An isoleucine on a helix near the end of the target, a DUF5655 domain-containing protein, sits at the centre of this site, with several side chains of the starting antibody Fv gathered around it. Every structure and binding effect described here is a computer prediction, with nothing measured.

Target: MVIADYFKSIENLLSNSKLIADKTIDFKEFSRDEGMVTGRLLFFGGFTLNFMEYILIEQQRPKYRFNLSDSKAKLIFRYDNASHHKEIPTFPHHKHLGTQVKPSEEVGLEEVISEIEIMILTESNRQC

Starting design: VH: QVQLPESGPRLVKPSETLSLTCSVSGESISKYDFAWTWIRQHPGKGLEWIGNILSNGRTNYSPSLKTRLTISIDTSKNQFYLRLNSATAADTAVYYCARFKQNLSSNTPLTVLYDVWGQGTTVTVSS VL: DIVMTQSPLSLPVTPGEPASISCRSSQSLVFINGLNLLDWYLQKPGQSPQLLIYLDSNRASGVPDRFSGSGSGTYFTLKISRVEAEDVGVYYCMQLAQNPRTFGQGTKVEIK

Modelled complex:
Amino acid sequence: MVIADYFKSIENLLSNSKLIADKTIDFKEFSRDEGMVTGRLLFFGGFTLNFMEYILIEQQRPKYRFNLSDSKAKLIFRYDNASHHKEIPTFPHHKHLGTQVKPSEEVGLEEVISEIEIMILTESNRQC
Amino acid sequence: QVQLPESGPRLVKPSETLSLTCSVSGESISKYDFAWTWIRQHPGKGLEWIGNILSNGRTNYSPSLKTRLTISIDTSKNQFYLRLNSATAADTAVYYCARFKQNLSSNTPLTVLYDVWGQGTTVTVSS
Amino acid sequence: DIVMTQSPLSLPVTPGEPASISCRSSQSLVFINGLNLLDWYLQKPGQSPQLLIYLDSNRASGVPDRFSGSGSGTYFTLKISRVEAEDVGVYYCMQLAQNPRTFGQGTKVEIK
Repeated sequence: MVIADYFKSIENLLSNSKLIADKTIDFKEFSRDEGMVTGRLLFFGGFTLNFMEYILIEQQRPKYRFNLSDSKAKLIFRYDNASHHKEIPTFPHHKHLGTQVKPSEEVGLEEVISEIEIMILTESNRQC
Repeated sequence: QVQLPESGPRLVKPSETLSLTCSVSGESISKYDFAWTWIRQHPGKGLEWIGNILSNGRTNYSPSLKTRLTISIDTSKNQFYLRLNSATAADTAVYYCARFKQNLSSNTPLTVLYDVWGQGTTVTVSS
Repeated sequence: DIVMTQSPLSLPVTPGEPASISCRSSQSLVFINGLNLLDWYLQKPGQSPQLLIYLDSNRASGVPDRFSGSGSGTYFTLKISRVEAEDVGVYYCMQLAQNPRTFGQGTKVEIK
């Protein structure tokens, strides 16, 4: 797999989601096996995901950040692998729930989107 | 392989707290793509959705129970819980835990459903 | 709350004959992408409910093709093309369009 294949998989993921209302995505290919994805996704219900993934093909990702906020820009959760929280058993991988920092496995965009969408579908009180 | 056994007291006195545990086996409750749900069935009547909790701690409650209801989760024990305060005879039911699952964002078939249910536990509220 | 109304509430059947159960919602179950947020569950005697049909018309894994769902908006039908003895139990429709999630009253299917 090369970085272009990963970028295509992200494009397919985002085009198939029924709960993404708007998206701005930037792909940067640095080499055949190295790149970065940044973007903003607006979901049904007013949730906004801002994210970045630095990708090395067939290796653990060196850097990622996923920030979910509500329609009032309040942080709902964040996943990142920054080198700050060395006390957490899954270091450098961790999750922010408001002001709390908790252990997390490494996550990708697909897993984060799934968490957002189940939250939307369990909190929905709208009818079509 | 995934199982959701319910446990807790079979008899609860009026005004006391109804407390149940759902023990999840065969899967991690900390997976973020499921909602962990309580549903009950009254004697001779149908099913009533009580509420759910996500692994991130967010909850949704039935409006009719909300003032008495707490659902909580302990990911280290792979369990989630039901507490219903100020029990009355109307709370007599079989209580089920169930797993809510959705997929609206991939090439695989779209799903919105409850795919795994516990065996149910009967709770009687009686003096 | 969305009220779900099933008909009939009791359905005695002869094995090999077709059966039909209807479910009507007090509000539309259509979601933002055109999906009908309606499931069907079967509770066999002495068992927990089990998923039968999801999103109106899709059979759950392991469900025989004699079961089919159809409908739209506010009116939905579950059909069994040829009832078998193992199909006895109580059938529930469930709406997932809003909270609180609500069920129909149930239809008891039994062999006459």

That isoleucine is target I118. Numbering runs sequentially along each chain, and antibody residues are marked heavy or light. Each variant is built on the best design so far and compared with it, and its substitutions carry forward only if it takes that place.

## Variant 1

Suppose only improvements in predicted binding are worth keeping. Does heavy G57->E/light A97->Y qualify?

Result: It qualifies; predicted binding goes up, and both substitutions carry forward. Heavy G57 has no steady contact, whereas the glutamate forms a salt bridge with target K102. Light 97 merely shifts from grazing target R126 to grazing Q127. The charge pair is the likelier cause, though neither substitution is tested alone.

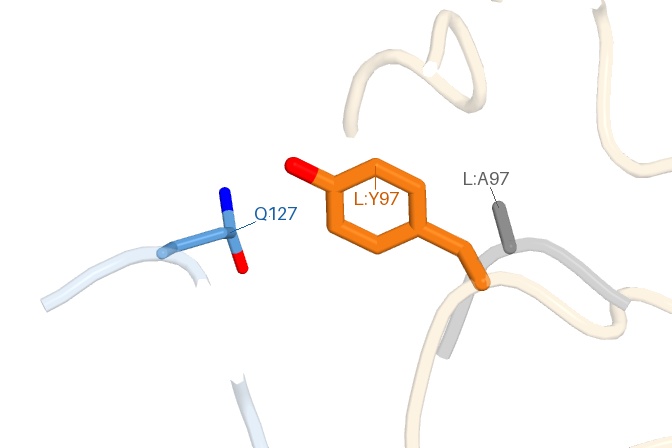
Light A97->Y near target Q127, with the old side chain gray, the new one orange and target residues blue. Only one of the repeated predictions is pictured each time, with dashes for its possible hydrogen bonds; the discussion ignores those that don't recur across predictions.

## Variant 2

How does heavy N60->Y/light R101->H alter recognition of the target?

Result: Predicted recognition worsens sharply, and the model finds no reliable binding arrangement. Heavy N60 hydrogen-bonds to the backbone of target T122, and light R101 to that of L121. Rings may fit these positions poorly, but either substitution could be responsible.

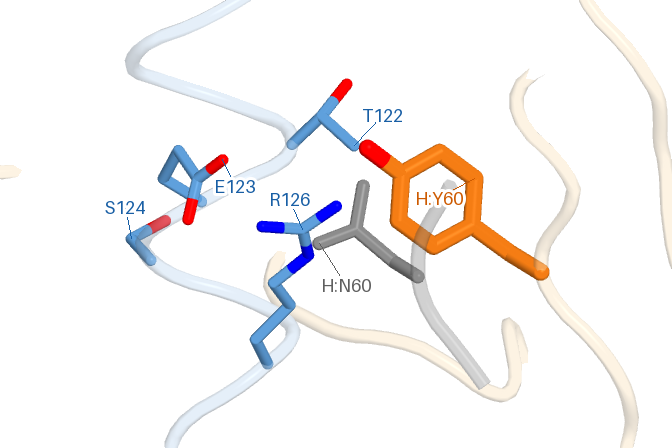
Heavy N60->Y with target T122, E123, S124 and R126.

## Variant 3

In which direction does heavy L54->I/light R101->I push binding?

Result: Nowhere much; predicted binding stays put. Isoleucine at heavy 54 keeps leucine's hydrophobic contact with target I118 and M119. Light 101 loses its hydrogen bond to target L121, so that bond looks dispensable, although new contacts with target T122 and R126 may compensate.

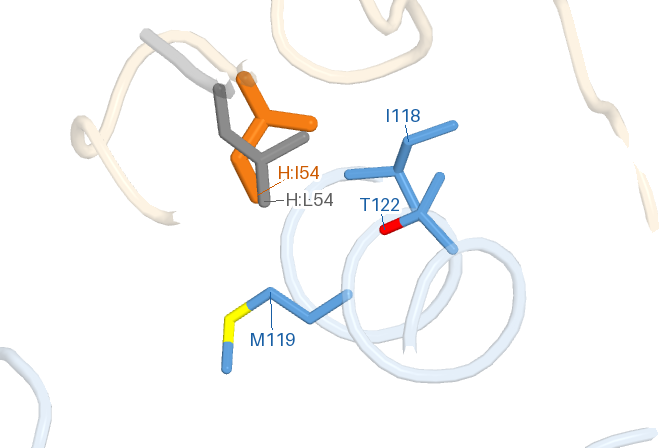
Heavy L54->I with target I118, M119 and T122.

## Variant 4

What does heavy F34->L/light Y97->S do to affinity?

Result: It leaves predicted affinity about the same. Heavy 34 only brushes target I118 with either side chain. Light 97 trades its faint contact with target Q127 for a backbone-to-backbone hydrogen bond with N125, suggesting that the tyrosine ring contributes little here.

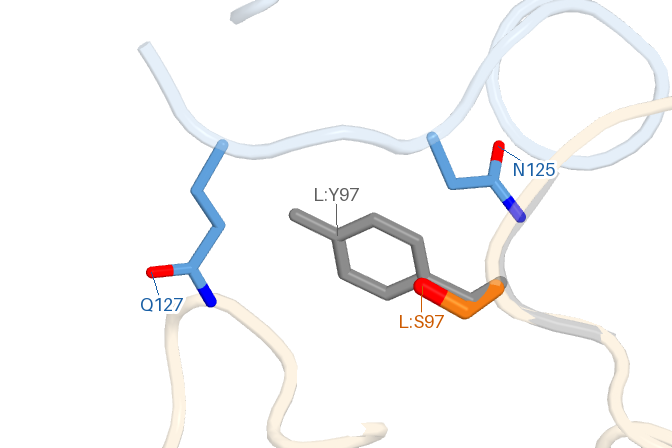
Light Y97->S with target N125 and Q127.

## Variant 5

Does heavy R58->Y/L110->E earn a place by improving binding?

Result: It doesn't; predicted binding drops steeply. Heavy R58 lies against target I76 and M119 and forms a salt bridge with E123. Tyrosine keeps M119 but loses I76 and offers E123 only a neutral hydrogen bond. Heavy 110 stays against target K18 and gains a salt bridge to it. That gain apparently cannot offset losing the arginine, the leucine or both.

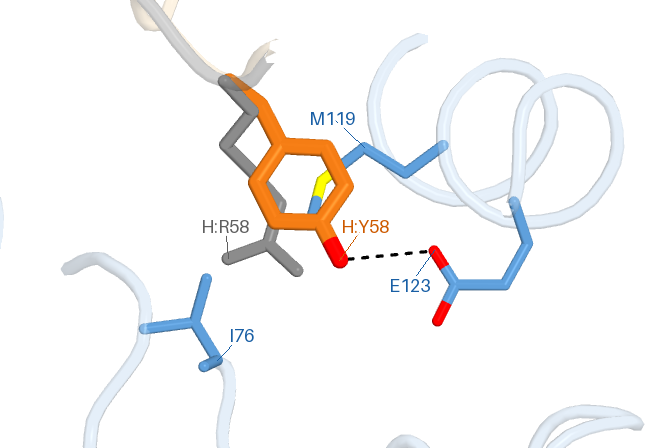
Heavy R58->Y with target I76, M119 and E123.

## Variant 6

How does recognition respond to heavy R58->G/S105->N?

Result: Predicted recognition is far poorer, with no trustworthy placement of the antibody. Glycine removes the side chain that pairs with target E123. Heavy S105 nestles against target S17 and hydrogen-bonds to E117, where asparagine may be too large. Both replacements of heavy R58 accompany large losses, which implicates it without isolating it.

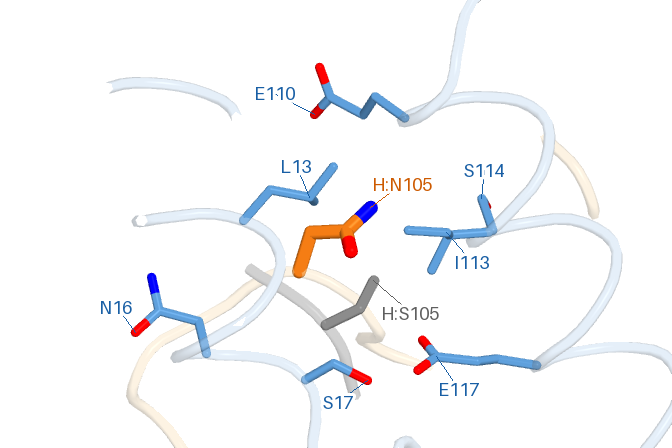
Heavy S105->N with nearby target residues including N16, S17 and E117.

## Variant 7

Which way does light F31->I/Y97->Q move binding?

Result: Far downward, in the prediction. Light F31 rests on a hydrophobic patch of target L19, F44 and L121. Neither new residue holds a steady contact, the antibody shifts, and heavy L104 loses its backbone hydrogen bond with target K18. Since light 97 tolerates serine, the missing phenylalanine ring is the stronger suspect.

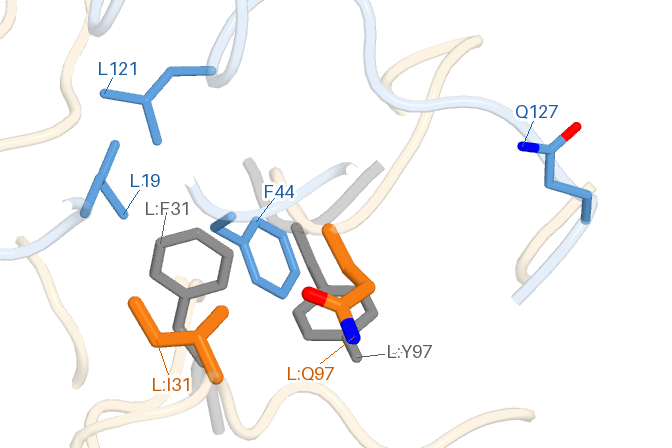
Light F31->I/Y97->Q with target L19, F44, L121 and Q127.

## Variant 8

What happens to affinity with heavy L54->K/Q102->F?

Result: Predicted affinity is greatly reduced, and no dependable complex emerges. Lysine brings a charge to where heavy L54 meets nonpolar target I118 and M119. Phenylalanine adds bulk where heavy Q102 fits against target E117, I118 and L121. Either could disrupt the fit.

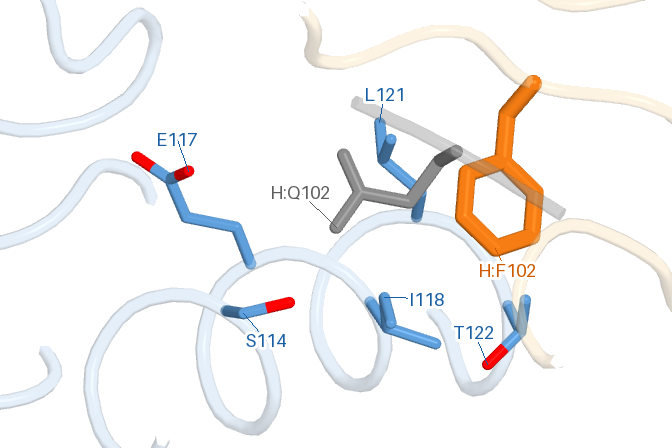
Heavy Q102->F with target residues including E117, I118 and L121.

## Variant 9

If only better binding counts, does heavy N56->E/light N99->S make the cut?

Result: It doesn't; predicted binding falls heavily, and the model cannot place the antibody with confidence. Heavy N56 hydrogen-bonds to target E115, which would probably repel a glutamate. Light N99 bonds to the backbone of target T122, which the shorter serine may not reach.

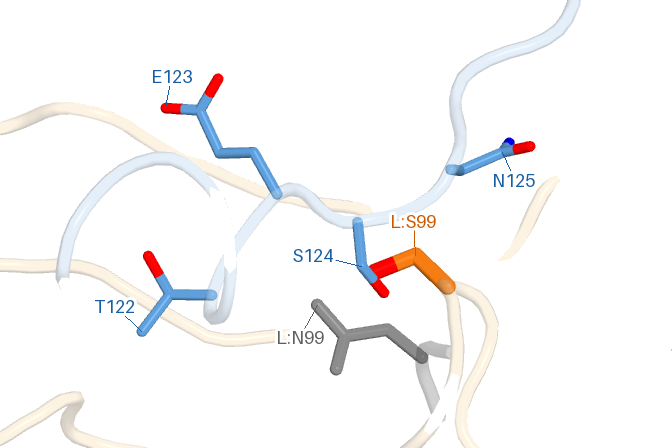
Light N99->S with target T122, E123, S124 and N125.

## Variant 10

How does heavy Q102->A/light I32->V change recognition?

Result: Predicted recognition is essentially unchanged. Alanine gives up the glutamine's contact with target E117 and only skims I118 and L121. Valine at light 32 still sits against target F44, and light F31 picks up target N125. Heavy 102 seems able to shrink at little cost.

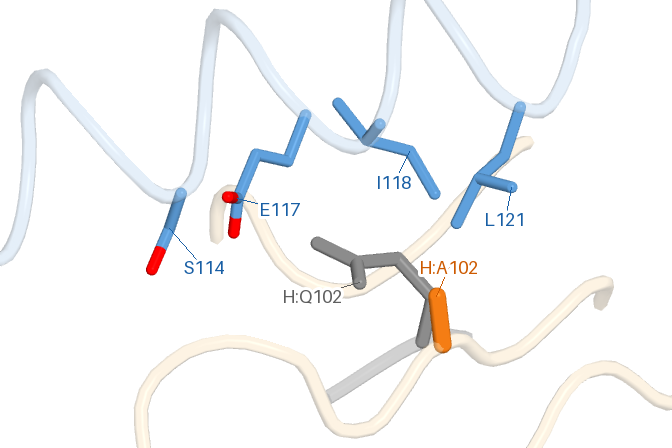
Heavy Q102->A with target S114, E117, I118 and L121.

## Variant 11

Where does heavy Y32->P/light Q98->S send binding?

Result: Steeply downward, as modelled. Heavy Y32 covers target Y79, V107 and E115, while proline only grazes I118. Heavy L54 and N56 also lose their contacts, although heavy CDR3 gains some. Light 98 stays marginal, so the lost ring, or proline's constraint on the loop, is the likelier cause.

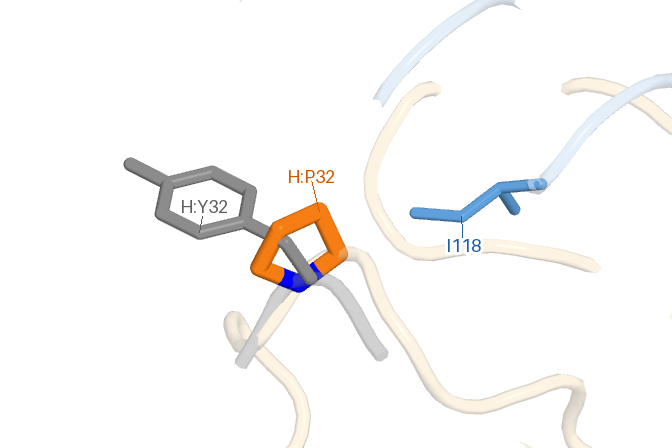
Heavy Y32->P near target I118, with the old binder laid onto the new pose.

## Variant 12

What is the effect of heavy L54->G/light I32->V on affinity?

Result: Predicted affinity is reduced. Glycine abandons target I118 and M119, while the valine touches target K18, L19 and F44. New hydrogen bonds from heavy S55 to target E115 and heavy N56 to target K95 do not rescue it. The valine is tolerated in variant 10, which points to the lost hydrophobic contact at heavy 54.

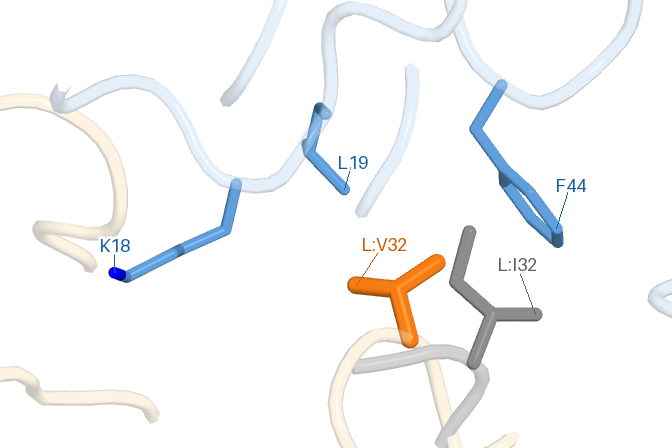
Light I32->V with target K18, L19 and F44.

## Variant 13

Does heavy F34->L/light I32->V qualify as an improvement?

Result: It doesn't; predicted binding is roughly flat. Heavy 34 still skims target I118, and light 32 still meets target F44. Heavy N52 gains contact with target T122, to no evident benefit. Both substitutions keep the nonpolar character of their positions.

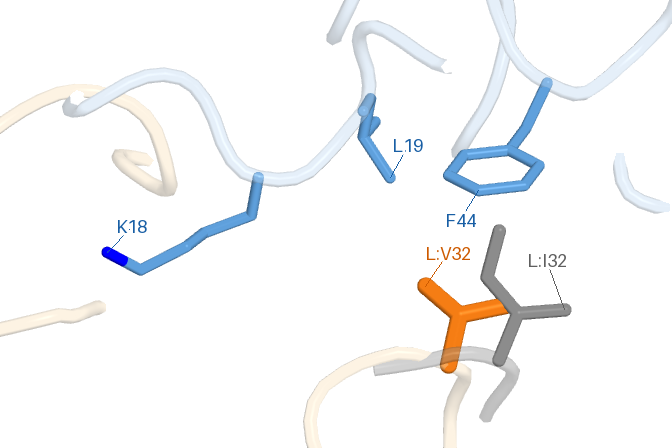
Light I32->V beside target K18, L19 and F44.

## Variant 14

How does heavy D33->L/E57->Y affect recognition?

Result: Predicted recognition worsens greatly. Heavy D33 lightly touches target S114 and I118, whereas leucine presses against E115 and I118. Tyrosine at heavy 57 forfeits the salt bridge with target K102. The antibody shifts, with heavy Q102 and L104 gaining contacts as heavy Y32 and L54 lose some. Crowding at 33, the lost charge pair or both may be responsible.

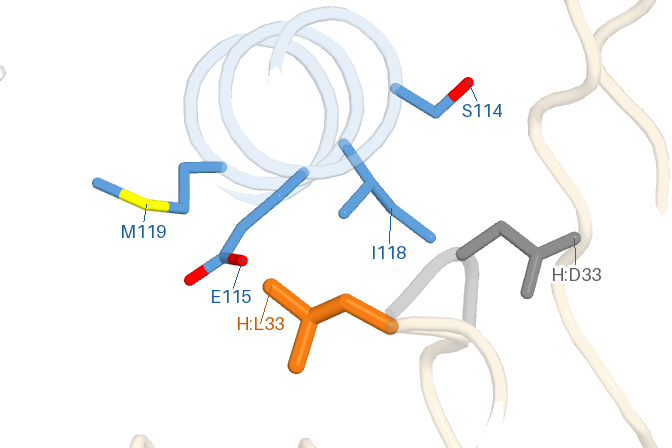
Heavy D33->L with target S114, E115, I118 and M119.

## Variant 15

In which direction does heavy F34->L/S55->Q take binding?

Result: Upward in the prediction, and both substitutions carry forward. Heavy S55 has no steady contact, but the longer glutamine hydrogen-bonds to target E115. Light F31 and Y97 also engage target R126. Heavy 34 still only brushes target I118, and leucine there appears in two neutral variants, so the glutamine probably supplies the gain.

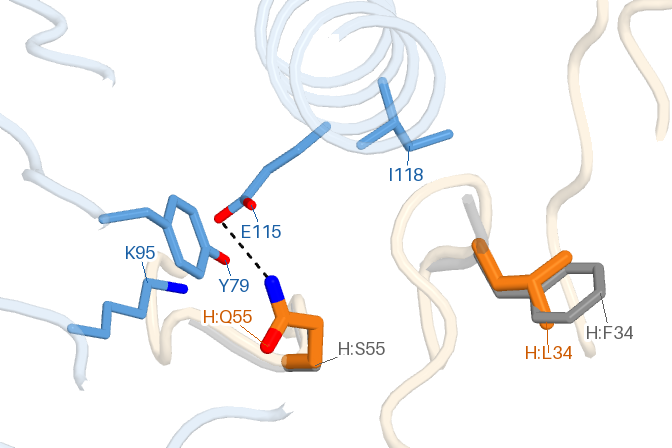
Heavy F34->L/S55->Q with target Y79, K95, E115 and I118.

## Variant 16

What does heavy D33->N/light N33->R do to affinity?

Result: It raises predicted affinity, and both substitutions carry forward. Heavy 33 keeps its faint contacts with target S114 and I118 but sheds a negative charge, which may suit this acidic helix. Light 33 goes from grazing target K18 to lying against it, despite their like charges. Heavy Q102 gains a hydrogen bond to the backbone of target S114. Credit cannot be divided between the substitutions.

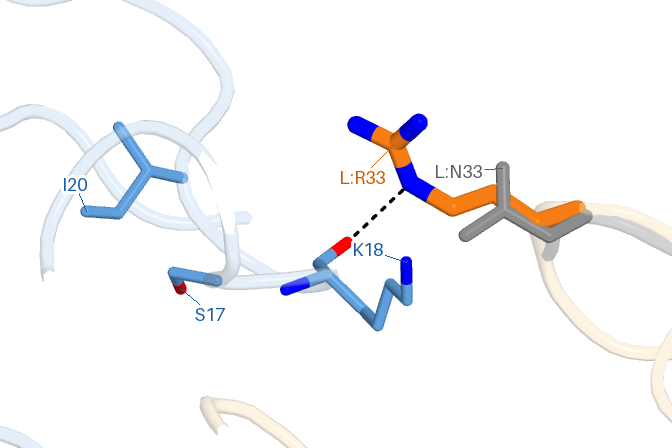
Light N33->R with target S17, K18 and I20.

## Variant 17

Is heavy L34->G/L104->F worth keeping for its effect on binding?

Result: It isn't; predicted binding goes down. Phenylalanine keeps leucine's contacts with target K18, L19 and L121 and adds a backbone hydrogen bond with K18. Heavy 34 remains marginal, but heavy N33 engages target S114 while heavy Y32 loses target V107, E111 and E115. Glycine may loosen that loop, though the larger ring at 104 cannot be excluded.

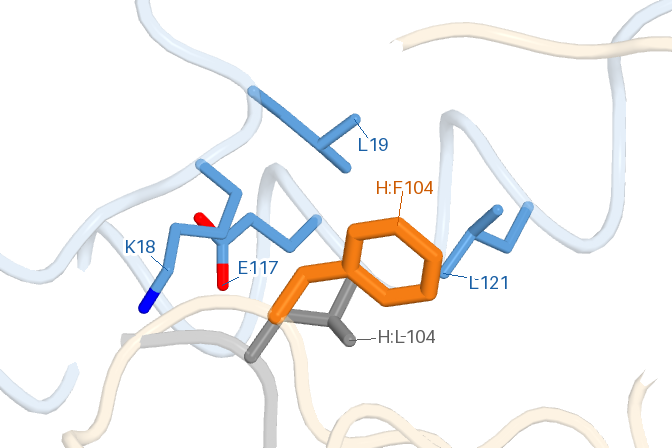
Heavy L104->F with target K18, L19, E117 and L121.

## What the target wants

The best design overall is variant 16, carrying heavy D33->N/F34->L/S55->Q/G57->E and light N33->R/A97->Y. It is predicted to bind far better than the starting design, with a confidently modelled interface.

Final design: VH: QVQLPESGPRLVKPSETLSLTCSVSGESISKYNLAWTWIRQHPGKGLEWIGNILQNERTNYSPSLKTRLTISIDTSKNQFYLRLNSATAADTAVYYCARFKQNLSSNTPLTVLYDVWGQGTTVTVSS VL: DIVMTQSPLSLPVTPGEPASISCRSSQSLVFIRGLNLLDWYLQKPGQSPQLLIYLDSNRASGVPDRFSGSGSGTYFTLKISRVEAEDVGVYYCMQLYQNPRTFGQGTKVEIK

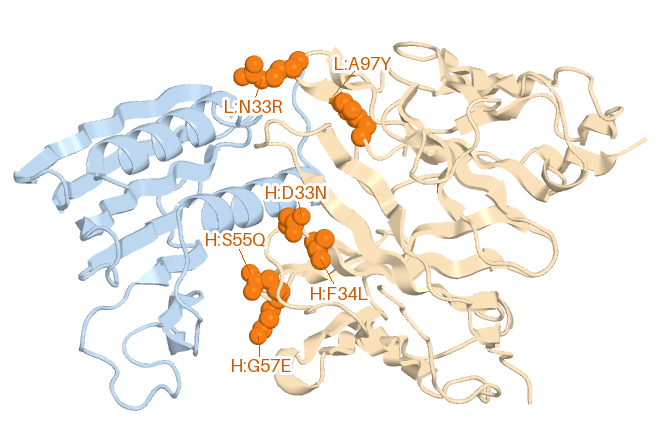
The whole final complex, with the target pale blue, the binder pale orange and side chains that differ from the start as orange spheres.

The predictions favor hydrophobic cover for the centre of the site: leucine or isoleucine at heavy 54 on target I118 and M119, with heavy F100 and L104 and light F31 covering the surface from target I118 and L121 across to L19. They also favor keeping the ring of heavy Y32 against target V107 and E115.

Around this centre, they favor matched polar partners: heavy E57 for target K102, heavy R58 for target E123, and the neutral amides of heavy Q55 and N56 for target E115. Asparagines at heavy 60 and light 99 hold the backbone of target T122, and the small heavy S105 meets target E117. Heavy N33 and light R33 are favored as a pair.

Light 32, 97 and 101 and heavy 34 and 102 each tolerate some smaller side chain. The predictions argue against glycine or charge at heavy 54, acid facing target E115, proline or glycine in heavy CDR1, and added bulk at heavy 33, 60 or 102. Because every substitution is tested with a partner, these single-position preferences remain inferences.